An antibody Fv against ribosomal silencing factor RsfS

The target is RsfS from Thermotogota, a bacterial protein that keeps the ribosomal subunits from joining. The site spans helices, a strand and adjoining loops, and mixes many charged side chains with a few aromatic and aliphatic ones.

Target sequence: MDGNIREIVKILYDKEAADIVLLDVSEVSNLTSYFVIATANSDPHMEALRDGILDFLEKHNVPVIYYDKGKGYDWMVIDCGYFIVHIFSNRGREFYALEDLWLNAKRYDVEEIISL

Starting binder: VH: DVQLQESGPSLVKPSQTLSLTCSVTGDSVSNGAWSWIRKFPGNRLEYMGYVDYSGRTVYNPSLKSRISITRDTSKNQYYLDLNSVTTEDTATYYCANLSRAYWGQGTLVTVSA VL: DIVLTQSPATLSVTPGNSVSLSCRASQSIRYNLHWYQQKSHESPRLLIKYARQRVSGIPSRFRGRGRGTRFRLSINSVETEDFGMYFCQQRPSRPKTFGGGTKLEIK

Modelled complex:
Amino acid sequence: MDGNIREIVKILYDKEAADIVLLDVSEVSNLTSYFVIATANSDPHMEALRDGILDFLEKHNVPVIYYDKGKGYDWMVIDCGYFIVHIFSNRGREFYALEDLWLNAKRYDVEEIISL
Amino acid sequence: DVQLQESGPSLVKPSQTLSLTCSVTGDSVSNGAWSWIRKFPGNRLEYMGYVDYSGRTVYNPSLKSRISITRDTSKNQYYLDLNSVTTEDTATYYCANLSRAYWGQGTLVTVSA
Amino acid sequence: DIVLTQSPATLSVTPGNSVSLSCRASQSIRYNLHWYQQKSHESPRLLIKYARQRVSGIPSRFRGRGRGTRFRLSINSVETEDFGMYFCQQRPSRPKTFGGGTKLEIK
Repeated sequence: MDGNIREIVKILYDKEAADIVLLDVSEVSNLTSYFVIATANSDPHMEALRDGILDFLEKHNVPVIYYDKGKGYDWMVIDCGYFIVHIFSNRGREFYALEDLWLNAKRYDVEEIISL
Repeated sequence: DVQLQESGPSLVKPSQTLSLTCSVTGDSVSNGAWSWIRKFPGNRLEYMGYVDYSGRTVYNPSLKSRISITRDTSKNQYYLDLNSVTTEDTATYYCANLSRAYWGQGTLVTVSA
Repeated sequence: DIVLTQSPATLSVTPGNSVSLSCRASQSIRYNLHWYQQKSHESPRLLIKYARQRVSGIPSRFRGRGRGTRFRLSINSVETEDFGMYFCQQRPSRPKTFGGGTKLEIK
């Protein structure tokens, strides 16, 4: 597992994001290899998670293809090419049901990842 | 191969502090999250809390005024302290790393006058 | 707290037959449901994580399914080694909670 993804999961964990999941989609997608998925409990929390991840990516020179800049989202994306970070509100997590589209992807527990 | 082993007294008097040690071999307590779980008479399981790689703790709110989980990375051990016990704290206590699916064998602690 | 309700409390089965155990969550936990087996005088053993992912070394006769609030563990062609307690657990939502268990016993 890539060290950048592990550190991003730790940032989400340390900032108390809920329901953090890593999906390995490398064998079922040609567009990306990993989804990092988390839930924020409020708009300020969602922005703090996004900004914390962006600060890490900048400091470590990880290219960002696209990210959702504003506020008030139910679903924010940070696209880094080989992995994509998805930050949902509680409502957005349930409504968009991203994980249902990837039931065959290998799923990792946040506590598994922070043990690496 | 990873092994977890609980140690401590099997009998504690009411109002005292229950103190247990988990000794870990084959992995480091500096990584991941390390938990305490107890099983009451009648087979009910209760998650008590954990200490993580950064030394932060997360406790079950039902216990938070009485529980302390600490670690000693130099001894590769982590500990449970449960203050002001009553007979309702009688249970088998397990140390565990849930994400790695490692459990100790469990130790029965009886709280009795 | 998220309450997990397991049913039935006891399930009697003749070896070779199949069974299905139920776990219901008090609110949606999506896929965050995990299954443990505990035999007498043993520590719990993780069987299934994230509702349907079998842990390495667990026989294929164990299958999990479900999403949201309703989850099931199926055991096809029960073997004598399968008798014991089965617990569901939710994590990572805090506090982590267990169901009350289902005892699987020989008929």

Binder residues carry H: for the heavy chain or L: for the light, and are numbered sequentially along each chain; target residues have no prefix. All structures and binding effects here are computed and await experimental confirmation.

The first mutant carries H:Ser99Tyr in CDR-H3, where the serine hydrogen-bonds to the backbone of Glu111 and rests against Glu111 and Glu112. In this binder, the edit is predicted to reduce binding sharply. No reliable pose emerges, perhaps because a tyrosine ring cannot fit so close to the helix. The starting design remains the running best.

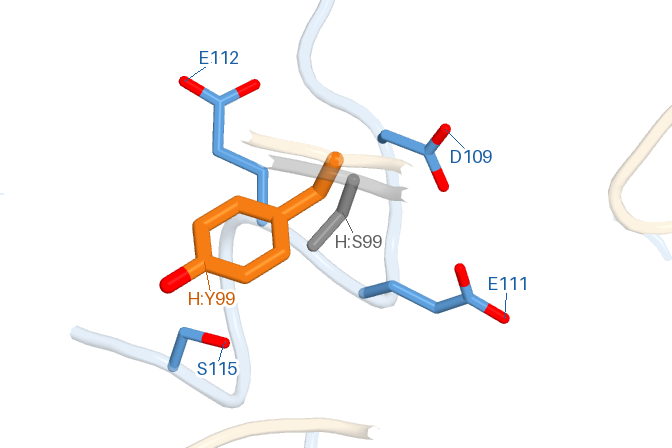
H:Ser99Tyr is shown with the old side chain in gray, the new one in orange, and the target's Asp109, Glu111, Glu112 and Ser115 in blue. Each close-up shows one of several predicted models, with close polar atoms joined by dashes; a bond that most other predictions lack is treated as absent in the text.

H:Asp52Asn alters a CDR-H2 aspartate that lies against Tyr13 and hydrogen-bonds to it. Relative to the running best, computed binding deteriorates greatly, and the edit is dropped. The mutant cannot be placed with confidence. Since the two side chains are similar in size, the charged carboxylate may matter as an acceptor for the Tyr13 hydroxyl.

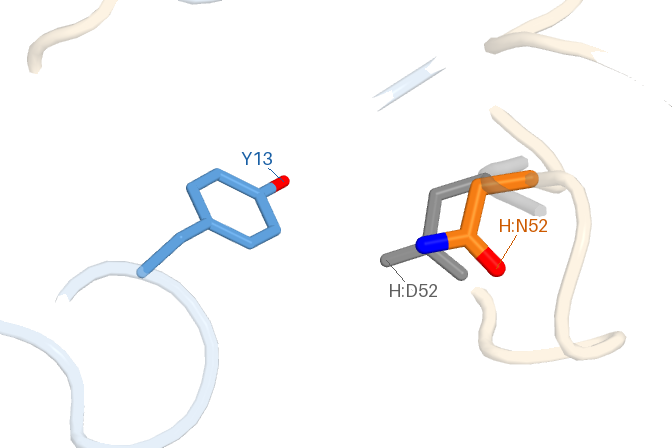
H:Asp52Asn is shown beside the target's Tyr13.

H:Tyr53Phe removes the hydroxyl from the neighboring tyrosine, which contacts Lys10, Tyr13 and Ile114 and hydrogen-bonds to Asp14. The edit weakens the modelled association and is not kept. Phenylalanine still meets Lys10 and Ile114, but the Asp14 bond disappears, and neither this ring nor H:Asp52 packs against Tyr13. The hydroxyl probably helps seat the loop, and a new bond from L:Tyr50 to Glu112 does not appear to compensate.

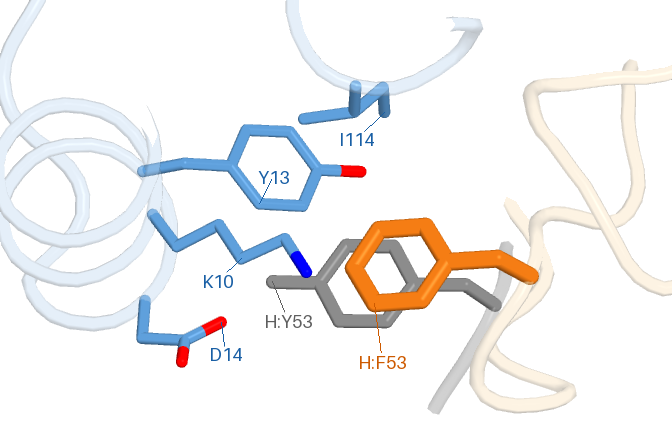
H:Tyr53Phe is shown with Lys10, Tyr13, Asp14 and Ile114 of the target.

H:Ser99Ala returns to the serine that lies against Glu111 and Glu112 and bonds to the Glu111 backbone. Carrying this edit, the mutant is predicted to be a stronger binder, and it becomes the running best. Alanine gives up the hydrogen bond but stays against both glutamates. Taken with the tyrosine result, this suggests a tight space that suits a small side chain, where the serine's bond may not repay the cost of stripping water from its hydroxyl.

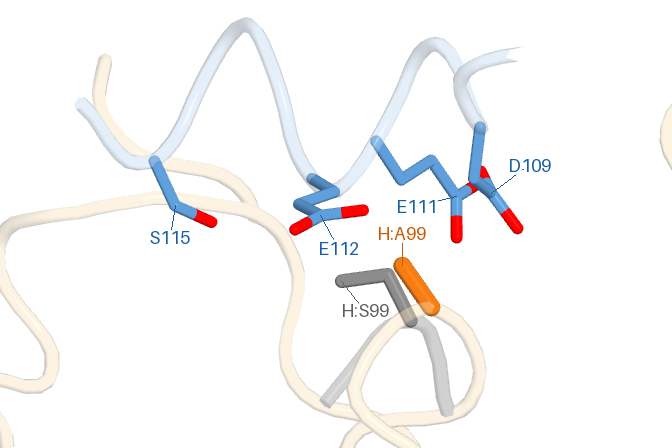
H:Ser99Ala is shown with the target's Asp109, Glu111, Glu112 and Ser115.

H:Ala33Phe changes a CDR-H1 alanine that only grazes Ser115. Computed binding goes up markedly, and the edit joins H:Ser99Ala in the running best. The ring reaches Tyr13, Glu111 and Ile114, while L:Tyr50 gains contact with Tyr108. Phenylalanine probably fills a gap that alanine leaves open, burying nonpolar surface across two helical segments of the target.

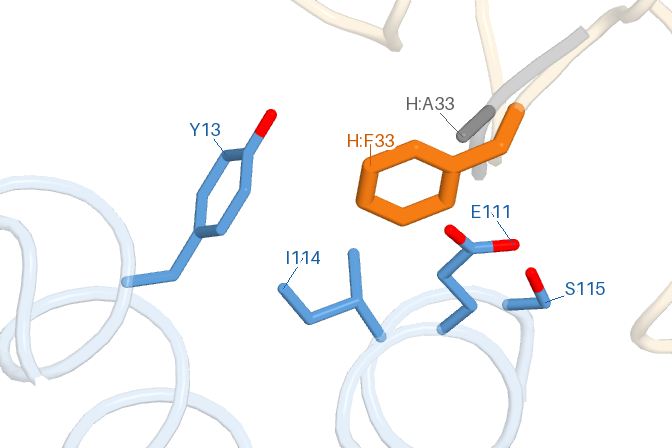
H:Ala33Phe is shown among the target's Tyr13, Glu111, Ile114 and Ser115.

L:Arg30Glu reverses a charge in CDR-L1, where the arginine forms salt bridges with Asp19 and Glu99 while lying against the like-charged Arg93. The edit strongly disfavors predicted binding and is discarded. The mutant finds no dependable placement on the target. Glutamate might seem a good partner for Arg93, but it would forfeit both bridges and face the two acids, which likely dominate this patch.

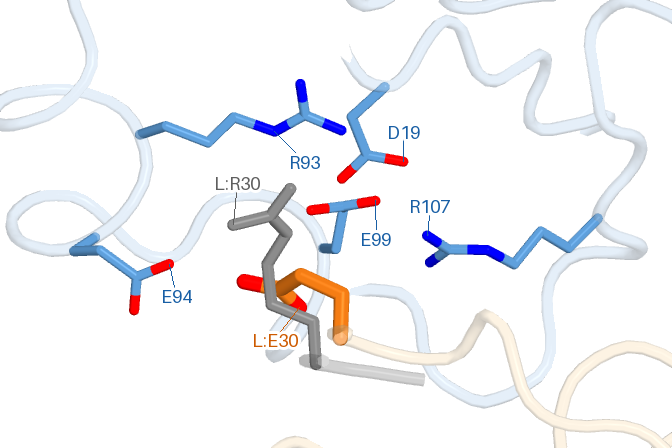
The L:Arg30Glu mutant is laid onto the earlier design's pose, with the target's Asp19, Arg93, Glu94, Glu99 and Arg107.

H:Phe33Ile puts a branched aliphatic side chain in place of the ring that touches Tyr13, Glu111 and Ile114. In this binder, the edit reduces computed binding, so phenylalanine stays. Isoleucine keeps Tyr13 and Glu111 but misses Ile114, and H:Arg56 no longer rests on Tyr13. It seems too short to span the same surface.

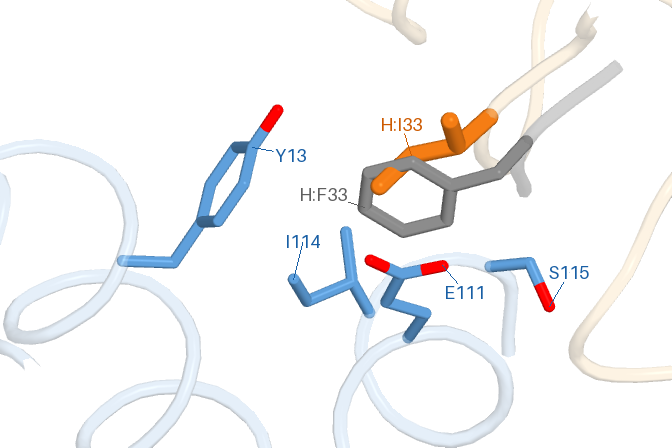
H:Phe33Ile is shown with Tyr13, Glu111, Ile114 and Ser115 of the target.

H:Phe33Leu exchanges the same ring, with the same partners, for a side chain that branches farther from the backbone. Relative to the running best, predicted binding deteriorates, and the edit is set aside. Leucine reaches Glu111 and Ile114 but not Tyr13. H:Arg56 also comes away from Tyr13, and L:Tyr50 loses its hydrogen bonds to Asp109. Each aliphatic residue covers only part of the ring's footprint, which suggests that size and shape matter along with hydrophobicity.

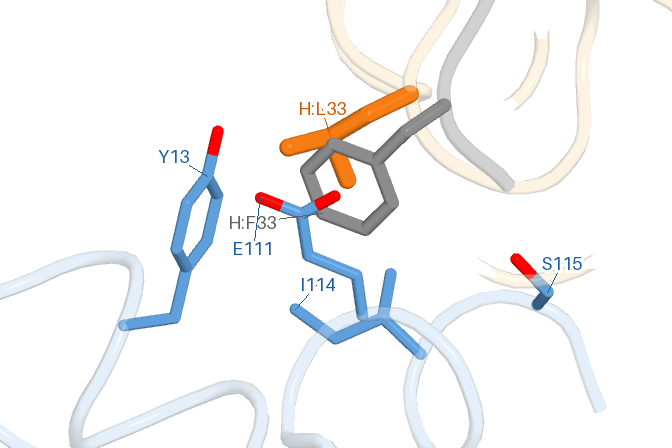
H:Phe33Leu is shown with the target's Tyr13, Glu111, Ile114 and Ser115.

L:Val55Leu lengthens a CDR-L2 residue that has no lasting contact with the target. The edit leaves the modelled association essentially unaltered, and the running best retains valine. Leucine does not engage the target either, so a conservative exchange here presumably has little to act on.

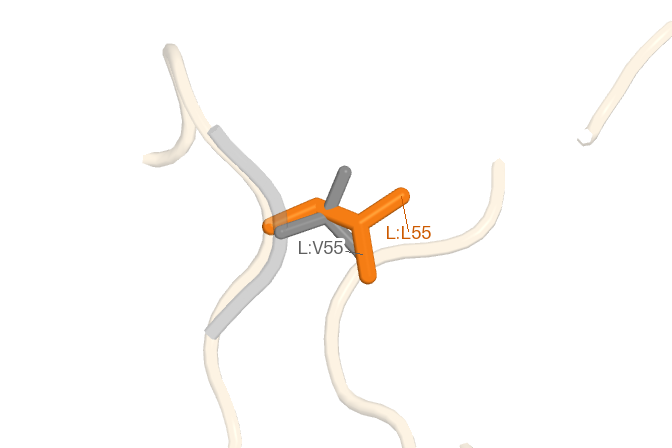
L:Val55Leu is shown with no target residue near enough to draw.

H:Phe33Lys places a flexible, positively charged side chain where the ring meets Tyr13, Glu111 and Ile114. Carrying it, the binder is expected to be much weaker than the running best, which stands. Lysine touches Tyr13 and Glu111 and forms a salt bridge with the latter, but misses Ile114. H:Tyr50 loses its hydrogen bond to Tyr13, H:Arg56 leaves Tyr13 and Asp14 to pair with Glu16, and L:Arg30 gains packing against Asp19. The new ion pairs apparently cannot make up for the lost ring and the disturbed network around Tyr13.

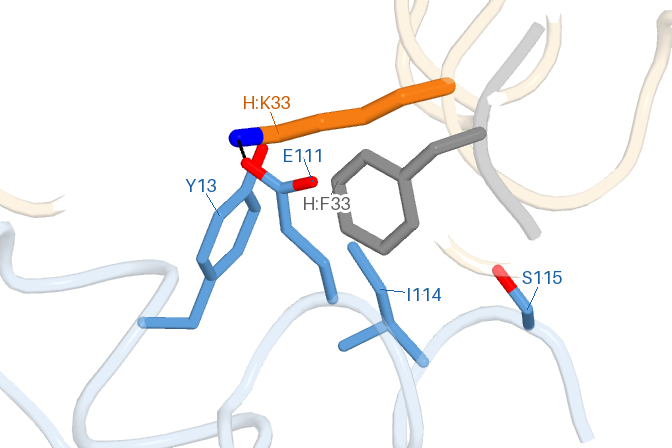
H:Phe33Lys is shown alongside Tyr13, Glu111, Ile114 and Ser115 of the target.

The mutant H:Tyr53Arg/H:Arg56Tyr swaps two CDR-H2 side chains. The tyrosine contacts Lys10, Tyr13, Asp14 and Ile114, and the arginine lies on Tyr13 and forms a salt bridge with Asp14. Together the edits disfavor computed binding, and neither is kept. H:Arg53 sits near the like charge of Lys10, while H:Tyr56 makes no persistent contact. Both repulsion and lost contacts may contribute, though the share of each edit cannot be separated.

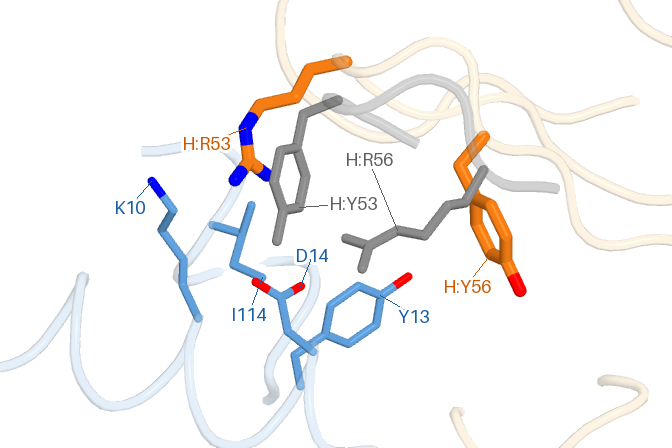
H:Tyr53Arg/H:Arg56Tyr is shown with the target's Lys10, Tyr13, Asp14 and Ile114.

L:Arg30Lys substitutes another basic residue for the arginine that bridges Asp19 and Glu99 beside Arg93. In this binder, the edit reduces predicted binding greatly, and arginine is retained. As with glutamate, no trustworthy pose results. Positive charge alone thus seems insufficient: the broad, flat guanidinium group may be needed to reach both acids and to lie against Arg93.

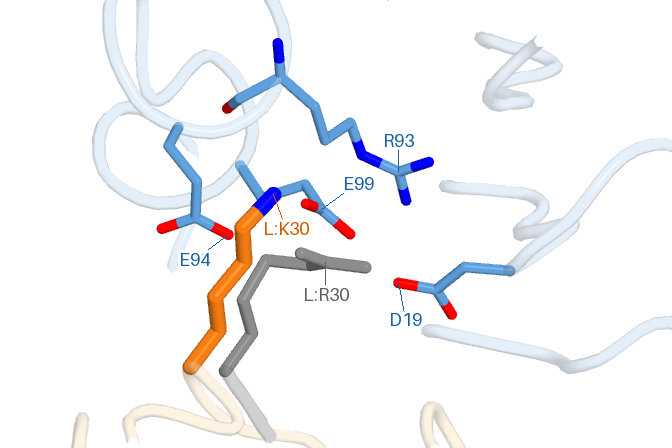
The L:Arg30Lys mutant is laid onto the earlier design's pose, with the target's Asp19, Arg93, Glu94 and Glu99.

L:Arg52Trp changes a CDR-L2 arginine that hydrogen-bonds to the backbone of Leu103. Relative to the running best, modelled binding deteriorates, and the edit is dropped. Tryptophan merely brushes Leu103, Asn104 and Ala105. The rigid ring probably buries too little surface on this loop to replace the hydrogen bond.

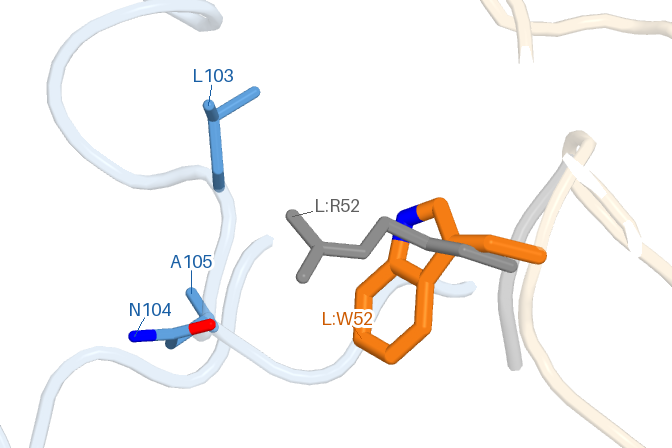
L:Arg52Trp is shown beside the target's Leu103, Asn104 and Ala105.

H:Arg100Leu/L:Arg94Gly replaces an arginine in each CDR3. H:Arg100 rests on Ser115 and bonds to its backbone, whereas L:Arg94 only skims Tyr13. The pair greatly weakens the predicted association and is not carried forward. Neither new residue holds a contact with the target. Loss of the Ser115 bond, less positive charge facing an acid-rich site and a looser glycine-containing loop are all possible causes, and neither edit can be singled out.

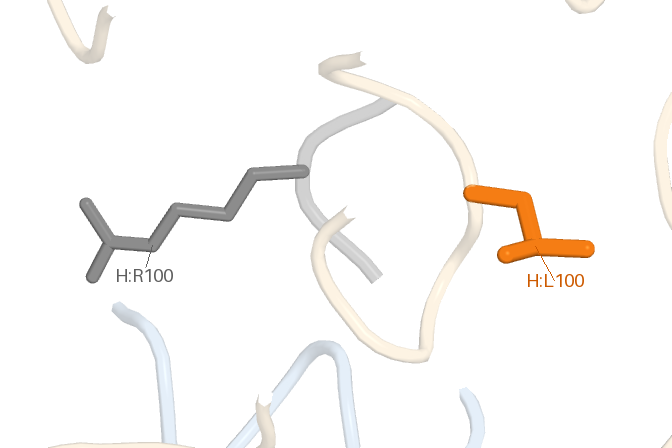
H:Arg100Leu is shown with the old binder laid onto the new pose and no target residue near enough to draw.

L:Pro92Lys/L:Pro95Ala replaces two CDR-L3 prolines, the first in glancing contact with Asp19 and the second without a regular partner on the target. Carrying both edits, the binder is predicted to be stronger, and it becomes the running best. The new residues' own contacts do not explain this, since they engage the target no more than the prolines do. Between them, however, L:Arg94 now lies against Tyr13 and hydrogen-bonds to its backbone. Removing the prolines may let the loop settle closer, an effect that can be credited only to the pair.

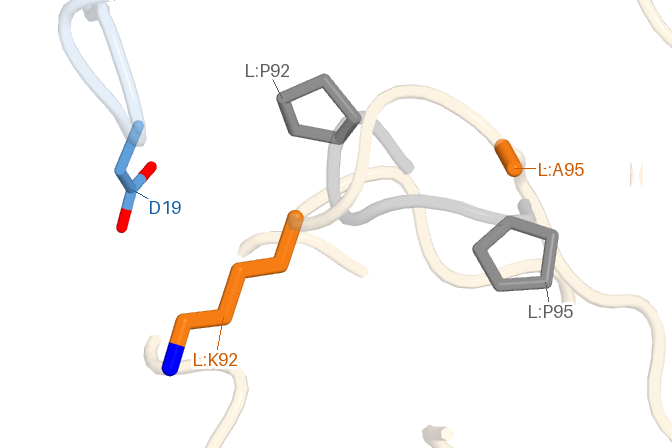
L:Pro92Lys/L:Pro95Ala is shown with the target's Asp19.

The best design overall is H:Ala33Phe/H:Ser99Ala/L:Pro92Lys/L:Pro95Ala. It is predicted to bind far better than the starting design, and its interface is modelled with confidence.

Final binder: VH: DVQLQESGPSLVKPSQTLSLTCSVTGDSVSNGFWSWIRKFPGNRLEYMGYVDYSGRTVYNPSLKSRISITRDTSKNQYYLDLNSVTTEDTATYYCANLARAYWGQGTLVTVSA VL: DIVLTQSPATLSVTPGNSVSLSCRASQSIRYNLHWYQQKSHESPRLLIKYARQRVSGIPSRFRGRGRGTRFRLSINSVETEDFGMYFCQQRKSRAKTFGGGTKLEIK

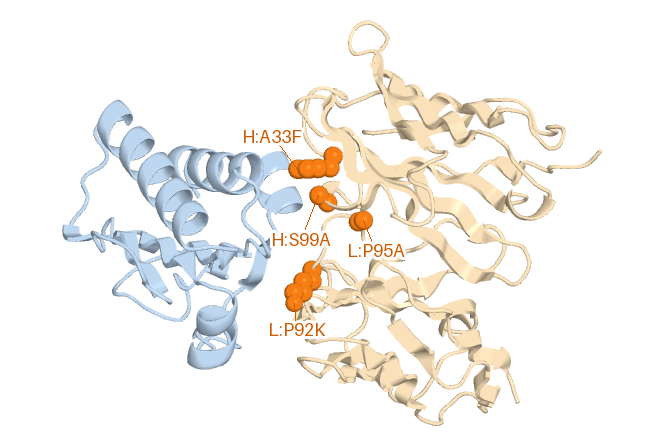
The whole final complex is shown with the target in pale blue, the binder in pale orange and the side chains that differ from the start as orange spheres.

The predictions favor a binder that surrounds Tyr13 with aromatic and polar groups. Of the residues tried at its position, H:Phe33 best spans Tyr13, Glu111 and Ile114. Around it, H:Tyr50 and the H:Asp52 carboxylate bond to Tyr13, while H:Tyr53 and H:Arg56 both lie against Tyr13 and engage Asp14. The small H:Ala99 suits the close approach to Glu111 and Glu112, and CDR-L3 fares better with L:Lys92 and L:Ala95 together, in a design where L:Arg94 reaches the backbone of Tyr13 and Ala17.

Across the rest of the site, the favored model pairs basic residues with the target's acids. L:Arg30 bridges Asp19 and Glu99, and even lysine is a poor substitute. Further contacts, untested by edits, join L:Arg67 to Asp100, L:Lys49 to Glu112, L:Arg91 to Asp109 and Glu111, and L:Lys96 to Glu111, with L:Tyr31 and L:Tyr50 packing around Arg107. The predictions argue against bulk in place of H:Ala99, aliphatic or positively charged replacements for H:Phe33, neutralizing H:Asp52, removing the H:Tyr53 hydroxyl, and giving up arginines that bond to the target's acids or backbone.